A leucine on a long target helix, with glutamates and tyrosines close by, marks the centre of this site. The target is a CID domain-containing protein from Heterotrichida, possibly just one domain of it, and the binder is a 64-residue minibinder with two helices joined by a loop.

Target sequence: MEAAEVEFLDSLRGLSTAKDKIFEISNLMLSHQATHAKQIVSLWLKEFQSLKEEKKKLAMLFVMNDAIMKCSRDSRGDEYLKEFPNIMSEIIQLLIDFKSEYLLEELRKIVMVWEKPGALIYVSQYTTQLKSDIQDAINAVQDDRTGASVIQEFEITKKLSALENKHEANLEMAKRVEGLTEKIHAFKRSEILALIEDYKEKCEEELIERSGILLELGELLEKEYAIYCGFNERIEEFKRS

Starting binder: NEAEKLYKKAKSKIKAIKAKYKLSENANNPEYLKKVIKKVLKVVKKFRKEVRKVIKKELKKALS

Computed backbone of the complex, before any changes:
């Protein structure tokens, strides 16, 4: 791995949404643009994928935006203006997979900044397509939340089937325990006690599973109402614009 | 508002279904739990359908 690539990865150790940290990282990217832009964008994407924290992913989006804006306004090269568009569909897909409506909305806001006069060497067709792609991604994440409610309904049904099977097995075990306790011999006492303990454990598991299903039933309506509240908030934002 | 009224109505129905289940002599029977699950799912699905209509009406007003 080349020194420029190591330096970029090291700069990400202090990654945060703090403005001075964003500028530090983006300026480092620009200092290596002429020789390493493609490799740095590849490392940026790899790190973006691996980060699990939403706030850290947001910081990476801000680093990208600042590098692009400086290329556009300062005539400090144009390699990032070429390389980042090449990976934009992958960025969007990673945010869909991460299931973050918030980060997709932040990306959409960034693209809207690129459309402003003097902000990016203008490619209205490029930004128009990006806005459409980001909106499609937002819709897919919202539909997946609806799908997640349906999936939870299906998973509850699967848990019920498993509970029915466990209940039947526990009834058969209870019959074995009752039969063995009627014919207790010293030789078999430890085996009978072990069977009773196993039966108690299985019954406790059944109770826990039943209680879990009841809890999940209580959550279904809350999930549906949360989906409505999210849609209503978007409608209210539209009314204010 | 209409959506909040629908939510409270559905929530009350689910609470009543769960309370009736807890008082049932059949509470440990998975077949009875299956019936309870079906009743709750029916309430949730009805709420989903009704609230989607409310969203569509509000969006139409906002666009007009």
């Amino acid at each position: 791995m080349e020194a420029a690539e190591v330096e970029f990865l090291d700069s990400l150790r202090g990654l945060s949404t703090a403005k001075d940290k964003i500028f530090e990282i983006s300026n480092l990217m620009l200092s290596h643009q002429a020789t390493h832009a493609k490799q740095i964008v590849s490392l940026w994407l790899k790190e973006f994928q691996s980060l699990k924290e939403e706030k850290k992913k947001l910081a990476m989006l801000f680093v990208m935006n600042d590098a692009i804006m400086k290329c556009s306004r300062d005539s400090r090269g144009d390699e990032y203006l070429k390389e980042f568009p090449n990976i934009m569909s992958e960025i969007i897909q990673l945010l869909i997979d991460f299931k973050s409506e918030y980060l997709l909305e932040e990306l959409r806001k960034i693209v809207m900044v690129w459309e402003k006069p003097g902000a990016l060497i203008y490619v209205s067709q490029y930004t128009t397509q990006l806005k459409s792609d980001i909106q499609d991604a937002i819709n897919a994440v919202q539909d997946d939340r609806t799908g997640a409610s349906v999936i939870q309904e299906f998973e509850i049904t699967k848990k019920l089937s498993a509970l029915e099977n466990k209940h039947e097995a526990n009834l058969e075990m209870a019959k074995r325990v009752e039969g063995l306790t009627e014919k207790i011999h010293a030789f078999k006492r430890s085996e009978i006690l072990a069977l009773i303990e196993d039966y108690k454990e299985k019954c406790e598991e059944e109770l826990i599973e039943r209680s879990g299903i009841l809890l999940e039933l209580g959550e279904l309506l809350e999930k549906e109402y949360a989906i409505y509240c999210g849609f209503n908030e978007r409608i209210e934002e539209f009314k204010r614009s | 508002n209409e959506a909040e009224k629908l939510y409270k109505k559905a929530k009350s129905k689910i609470k009543a279904i769960k309370a009736k289940y807890k008082l049932s002599e059949n509470a440990n029977n998975p077949e009875y739990l299956k019936k309870v699950i079906k009743k709750v799912l029916k309430v949730v699905k009805k709420f989903r359908k009704e609230v989607r209509k409310v969203i569509k009406k509000e969006l139409k007003k906002a666009l007009s």

All structures and outcomes here come from computation, and none has been tested in the laboratory. Residues numbered up to 64 are the binder's, and those above 100, including the central Leu221, are the target's. Each variant is made from and compared with the parent, the best design so far, which is initially the starting binder.

A27K+R52F changes loop residue Ala27, which grazes Arg210, and Arg52 in the second helix, which hydrogen-bonds to Thr146. The variant ranks worse, with no reliable binding pose. Phenylalanine cannot supply that hydrogen bond, which may contribute.

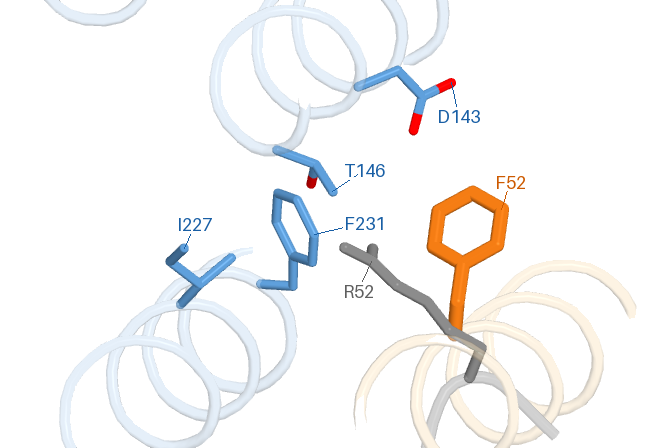
R52F near Thr146 and Phe231, with the old side chain gray, the new one orange and target residues blue. Dashes in these pictures mark polar contacts in a single prediction; some don't hold up in repeat predictions, and the text doesn't count them.

L33F+I37L alters the second helix where Leu33 and Ile37 both meet Leu160 and Ile213, and reach Leu214 and Leu217 respectively. Predicted affinity is lower. The placement becomes uncertain even though both residues stay hydrophobic, suggesting that shape matters on this patch.

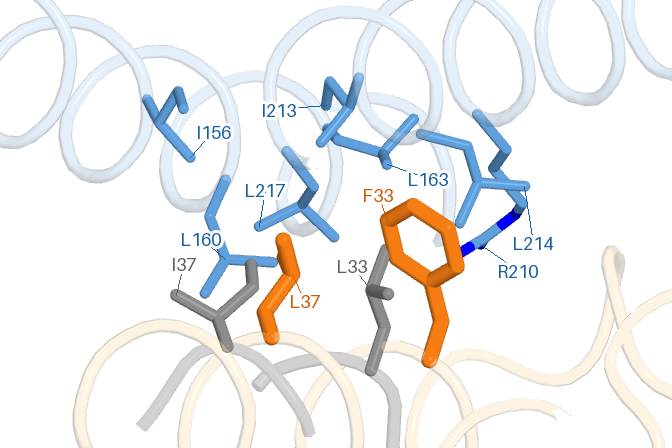
L33F+I37L among Leu160, Ile213, Leu214 and Leu217.

Around the loop, Tyr21 rests on Leu214, Asn28 hydrogen-bonds to Arg210, and Pro30 lies against Glu164 and His167. Y21H+N28H+P30V underperforms in silico. No dependable complex emerges, though losing a proline that helps start the second helix is one possible cost.

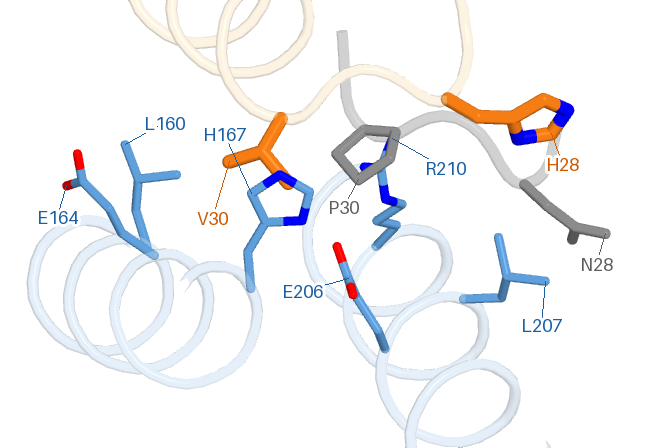
N28H and P30V near Glu164, His167 and Arg210.

K34F+K45Y+R52L removes positive charges from the second helix: Lys34 leaning on Leu160, Lys45 brushing Glu153, and Arg52 at Thr146. It is predicted to bind far more weakly. Its pose is unresolved, but the lost charge plausibly matters beside a surface rich in glutamate.

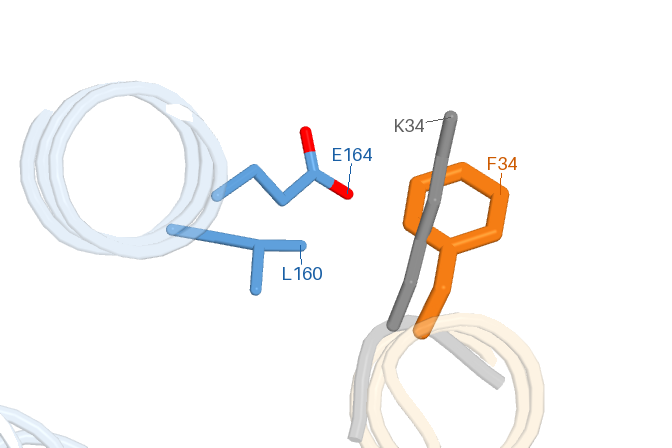
K34F, laid onto the parent's pose, beside Leu160 and Glu164.

Y7W+V40R replaces the first helix's Tyr7, which covers Leu221 and Tyr225 and hydrogen-bonds to Glu222, and the second helix's Val40, which touches Leu217. The pair is expected to reduce affinity and cannot be placed with confidence. Tryptophan lacks the hydroxyl, and arginine probably suits a leucine neighbour poorly.

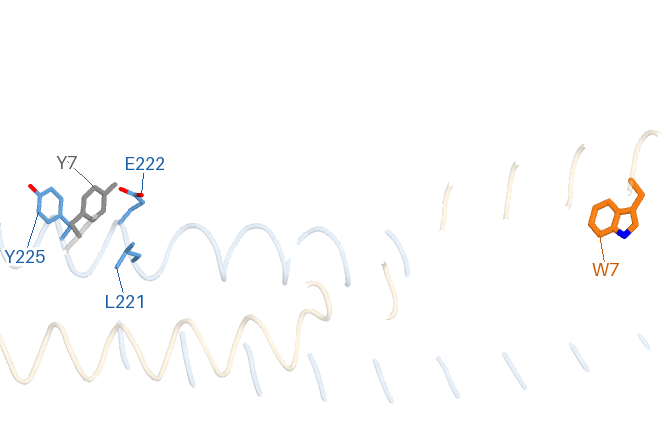
Y7W, laid onto the parent's pose, with Leu221, Glu222 and Tyr225.

K45R+F47L changes the lysine near Glu153 and Phe47, whose ring in the second helix spans Leu221, Glu224 and Tyr225. This variant ranks worse, without a settled pose. Leucine may be too small to cover the same surface.

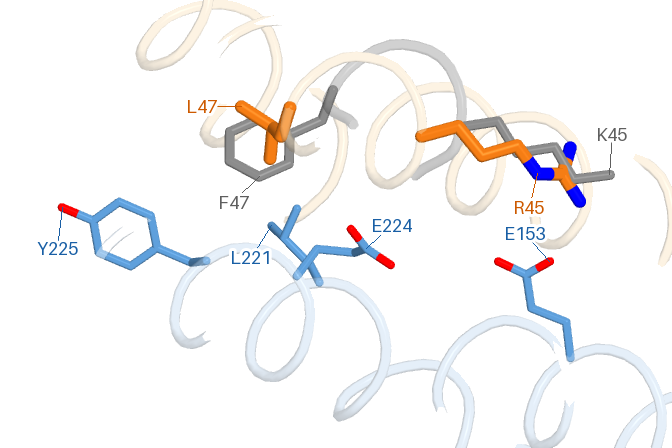
K45R+F47L, laid onto the parent's pose, near Glu153, Leu221 and Tyr225.

A3Q+K18R+R52I involves Ala3, against Tyr228, and Lys18, skimming Leu214 and Gly218, both in the first helix, along with Arg52 at Thr146. Predicted affinity is lower, and the binding mode is unclear. Glutamine might crowd Tyr228, and position 52 again loses its polar group.

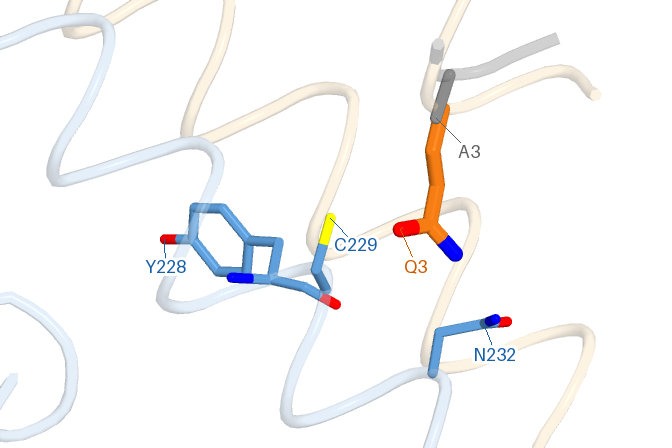
A3Q beside Tyr228, Cys229 and Asn232.

Ala10 in the first helix touches Leu221, while Arg48 in the second forms salt bridges with Glu153 and Glu224 and a hydrogen bond to Ser149. A10W+R48Q underperforms in silico, leaving no trustworthy pose. Tryptophan may not fit, and neutral glutamine cannot form salt bridges.

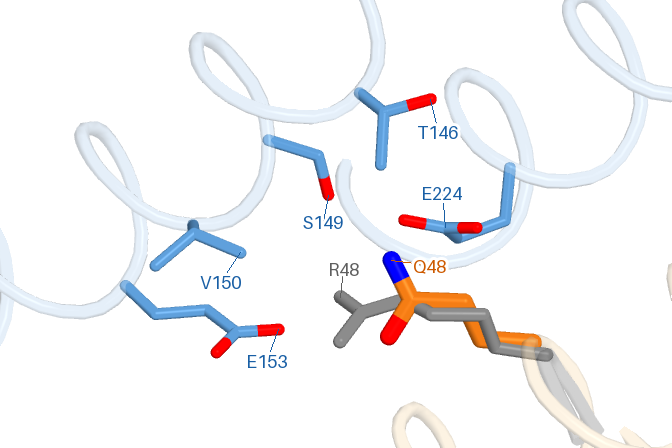
R48Q, laid onto the parent's pose, with Ser149, Glu153 and Glu224.

A3P+F47L+R48K revisits the alanine on Tyr228, the ring on Leu221 and the arginine between the glutamates. It is expected to reduce affinity greatly, and its position on the target is uncertain. Lysine keeps the charge but may not bridge both partners, while proline could disturb the helix.

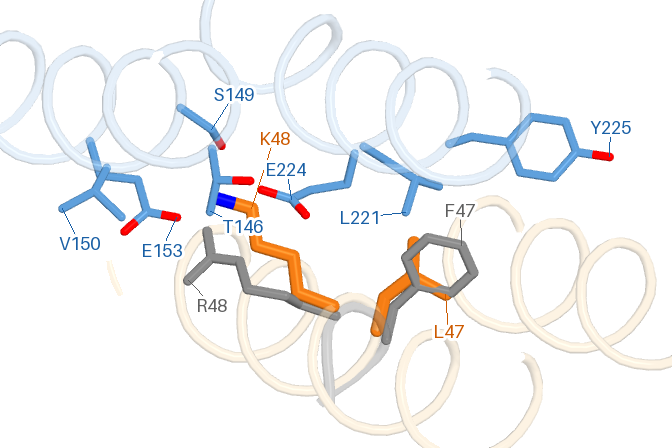
F47L and R48K, laid onto the parent's pose, near Glu153, Leu221 and Glu224.

A3I+Y7N+V44H changes Ala3 at Tyr228, Tyr7 at Leu221, Glu222 and Tyr225, and the second helix's Val44, which sits on Leu220 and Leu221. The variant ranks far worse. There is no firm pose to inspect, but polar side chains are probably poor cover for these leucines.

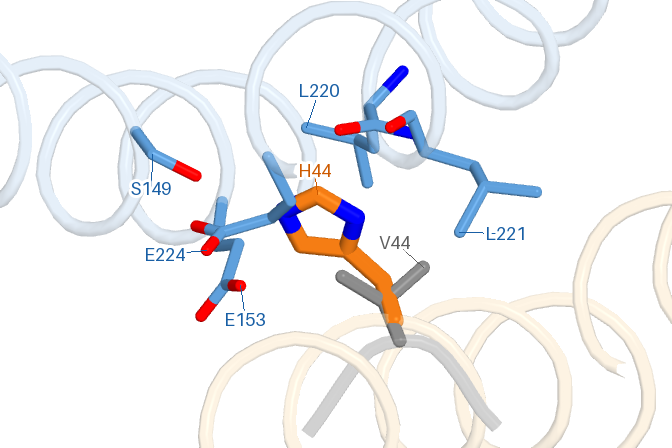
V44H, laid onto the parent's pose, by Leu220 and Leu221.

N28H+F47L+L63M replaces Asn28 at Arg210, Phe47 at Leu221 and Tyr225, and Leu63, which meets Phe238 near the binder's C-terminus. It is predicted to bind more weakly, again with no clear pose. Leucine at 47 is a recurring suspect, though never tested alone.

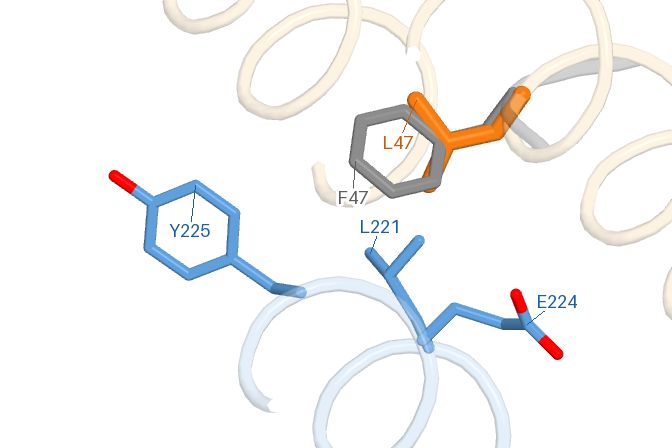
F47L, laid onto the parent's pose, against Leu221, Glu224 and Tyr225.

V51I+I55E alters neighbouring turns of the second helix, where Val51 touches Tyr228 and Ile55 touches Tyr228 and Phe231. Predicted affinity is much higher, and this becomes the parent. Ile51 stays on Tyr228, and Glu55 keeps both aromatic contacts while adding a salt bridge to Arg145. Glu58 gives up Lys239 to lie against and hydrogen-bond to Tyr228, and Lys45 pairs with Asp136. Glutamate likely fits because its stem can rest on the rings while its tip reaches the arginine, although Ile51's extra bulk may also help.

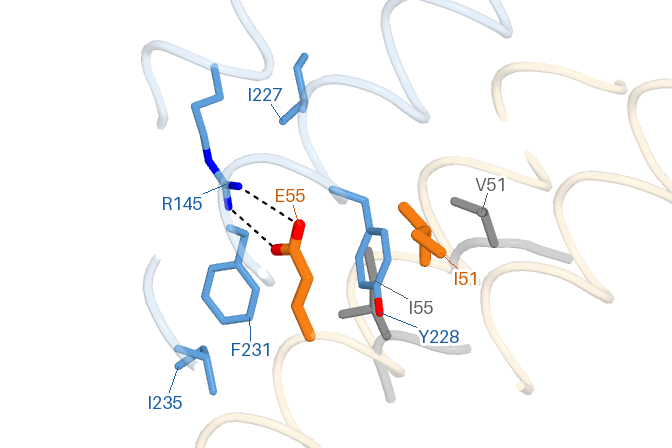
V51I+I55E with Arg145, Tyr228 and Phe231.

V44T+F47H changes the valine on Leu220 and Leu221 and the ring on Leu221, Glu224 and Tyr225. It underperforms its parent in silico. Thr44 contacts Leu217 instead, and His47 loses Tyr225; elsewhere Lys18 gains Leu214 and Glu58 loses a hydrogen bond to Asn232. The centre of the site appears to prefer nonpolar cover.

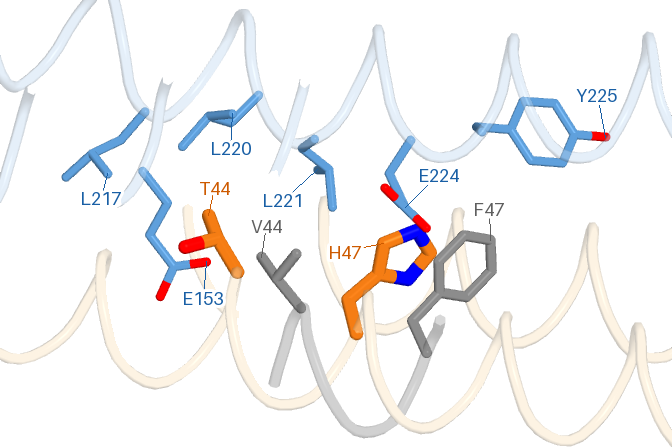
V44T+F47H near Leu217, Leu220, Leu221 and Tyr225.

N28D+L63F replaces Asn28, which lies along and hydrogen-bonds to Arg210, and Leu63 on Phe238. Predicted affinity is essentially unchanged, so the parent stays. Asp28 forms a salt bridge with Arg210 and Phe63 keeps Phe238, but Leu59 leaves Ile235. The new charge pair may simply substitute for the old hydrogen bond.

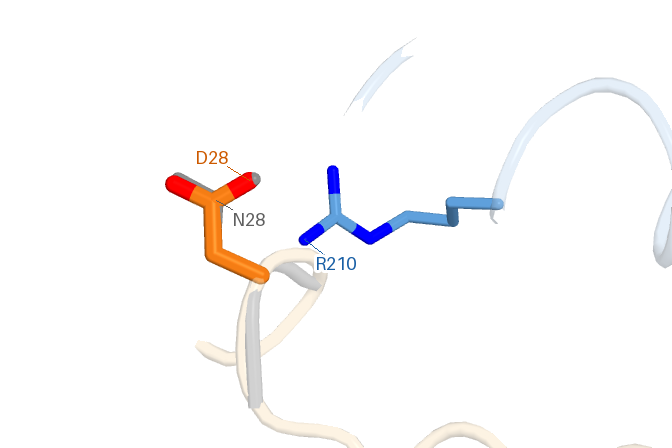
N28D beside Arg210.

E4V+Y7L+K45Y changes Glu4, at the fringe of Tyr225, Tyr7 on Leu221, Glu222 and Tyr225, and Lys45, now paired with Asp136. The variant is predicted to bind much more weakly. Val4 remains marginal, Leu7 loses Glu222, and Tyr45 trades the salt bridge for contact and a hydrogen bond with Glu153. Lys11 picks up Glu222, but Leu33, Glu58 and Leu59 lose Leu160, Asn232 and Ile235 respectively. The missing ring at 7 and charge at 45 are both plausible causes.

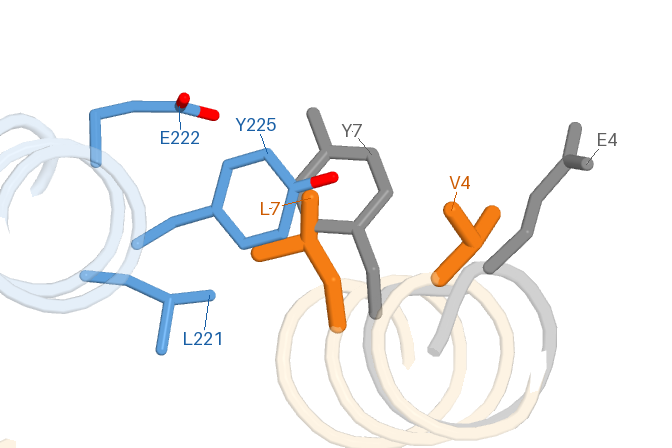
E4V and Y7L with Leu221, Glu222 and Tyr225.

K34R+I37A+K45R replaces Lys34 on Leu160, Ile37 amid Ile156, Leu160, Ile213 and Leu217, and Lys45 at Asp136. It outperforms the parent in silico and is carried forward. Arg34 hydrogen-bonds to Ser161 and pairs with Glu164, while Arg45 pairs with Glu153. Ala37 retains only Leu217, and Ala62 leaves Phe238. The new polar contacts may outweigh the lost packing, or alanine may let the helix settle differently. K45R also appeared with F47L in a variant that ranked worse, so its own effect is unknown.

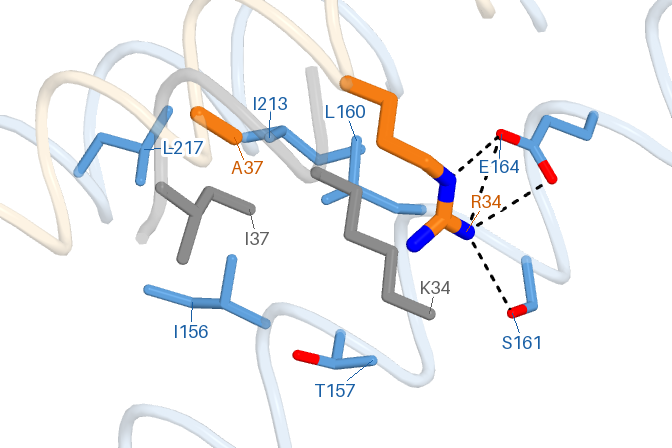
K34R and I37A near Leu160, Ser161, Glu164 and Leu217.

The best design overall carries K34R+I37A+K45R+V51I+I55E. It ranks far better than the start and has a confidently predicted interface.

Final binder: NEAEKLYKKAKSKIKAIKAKYKLSENANNPEYLRKVAKKVLKVVRKFRKEIRKVEKKELKKALS

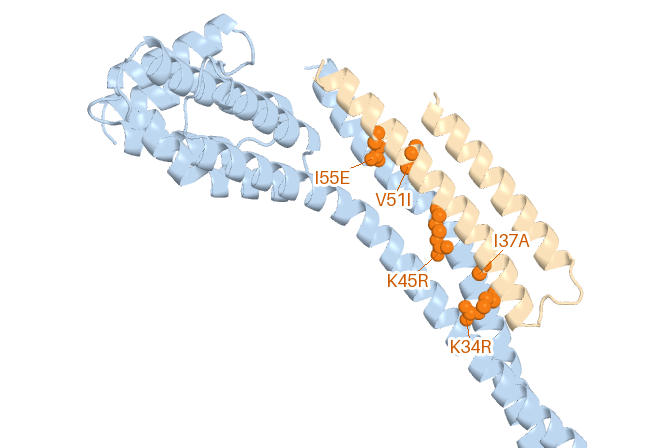
The whole final complex, with the target pale blue, the binder pale orange and the side chains that differ from the start as orange spheres.

The predictions favor a nonpolar centre with matched charges around it, though every replacement was tested alongside others. Over the target's Leu220, Leu221 and Tyr225, they favor keeping Tyr7, Val44 and Phe47, with small residues at 3 and 10. Leu33 and Val40 extend the hydrophobic cover toward Leu214 and Leu217, while position 37 can be as small as alanine. At Tyr228 and Phe231, the preferred combination is Ile51 with Glu55, whose charge reaches Arg145, and Glu58 alongside.

The target's Glu153, Glu164 and Glu224 are best met by arginines at 34, 45, 48 and 52, and Arg210 accepts asparagine or aspartate at 28. The predictions argue against replacing those basic residues with uncharged ones, putting polar side chains at 40 or 44, and exchanging the aromatics at 7 and 47.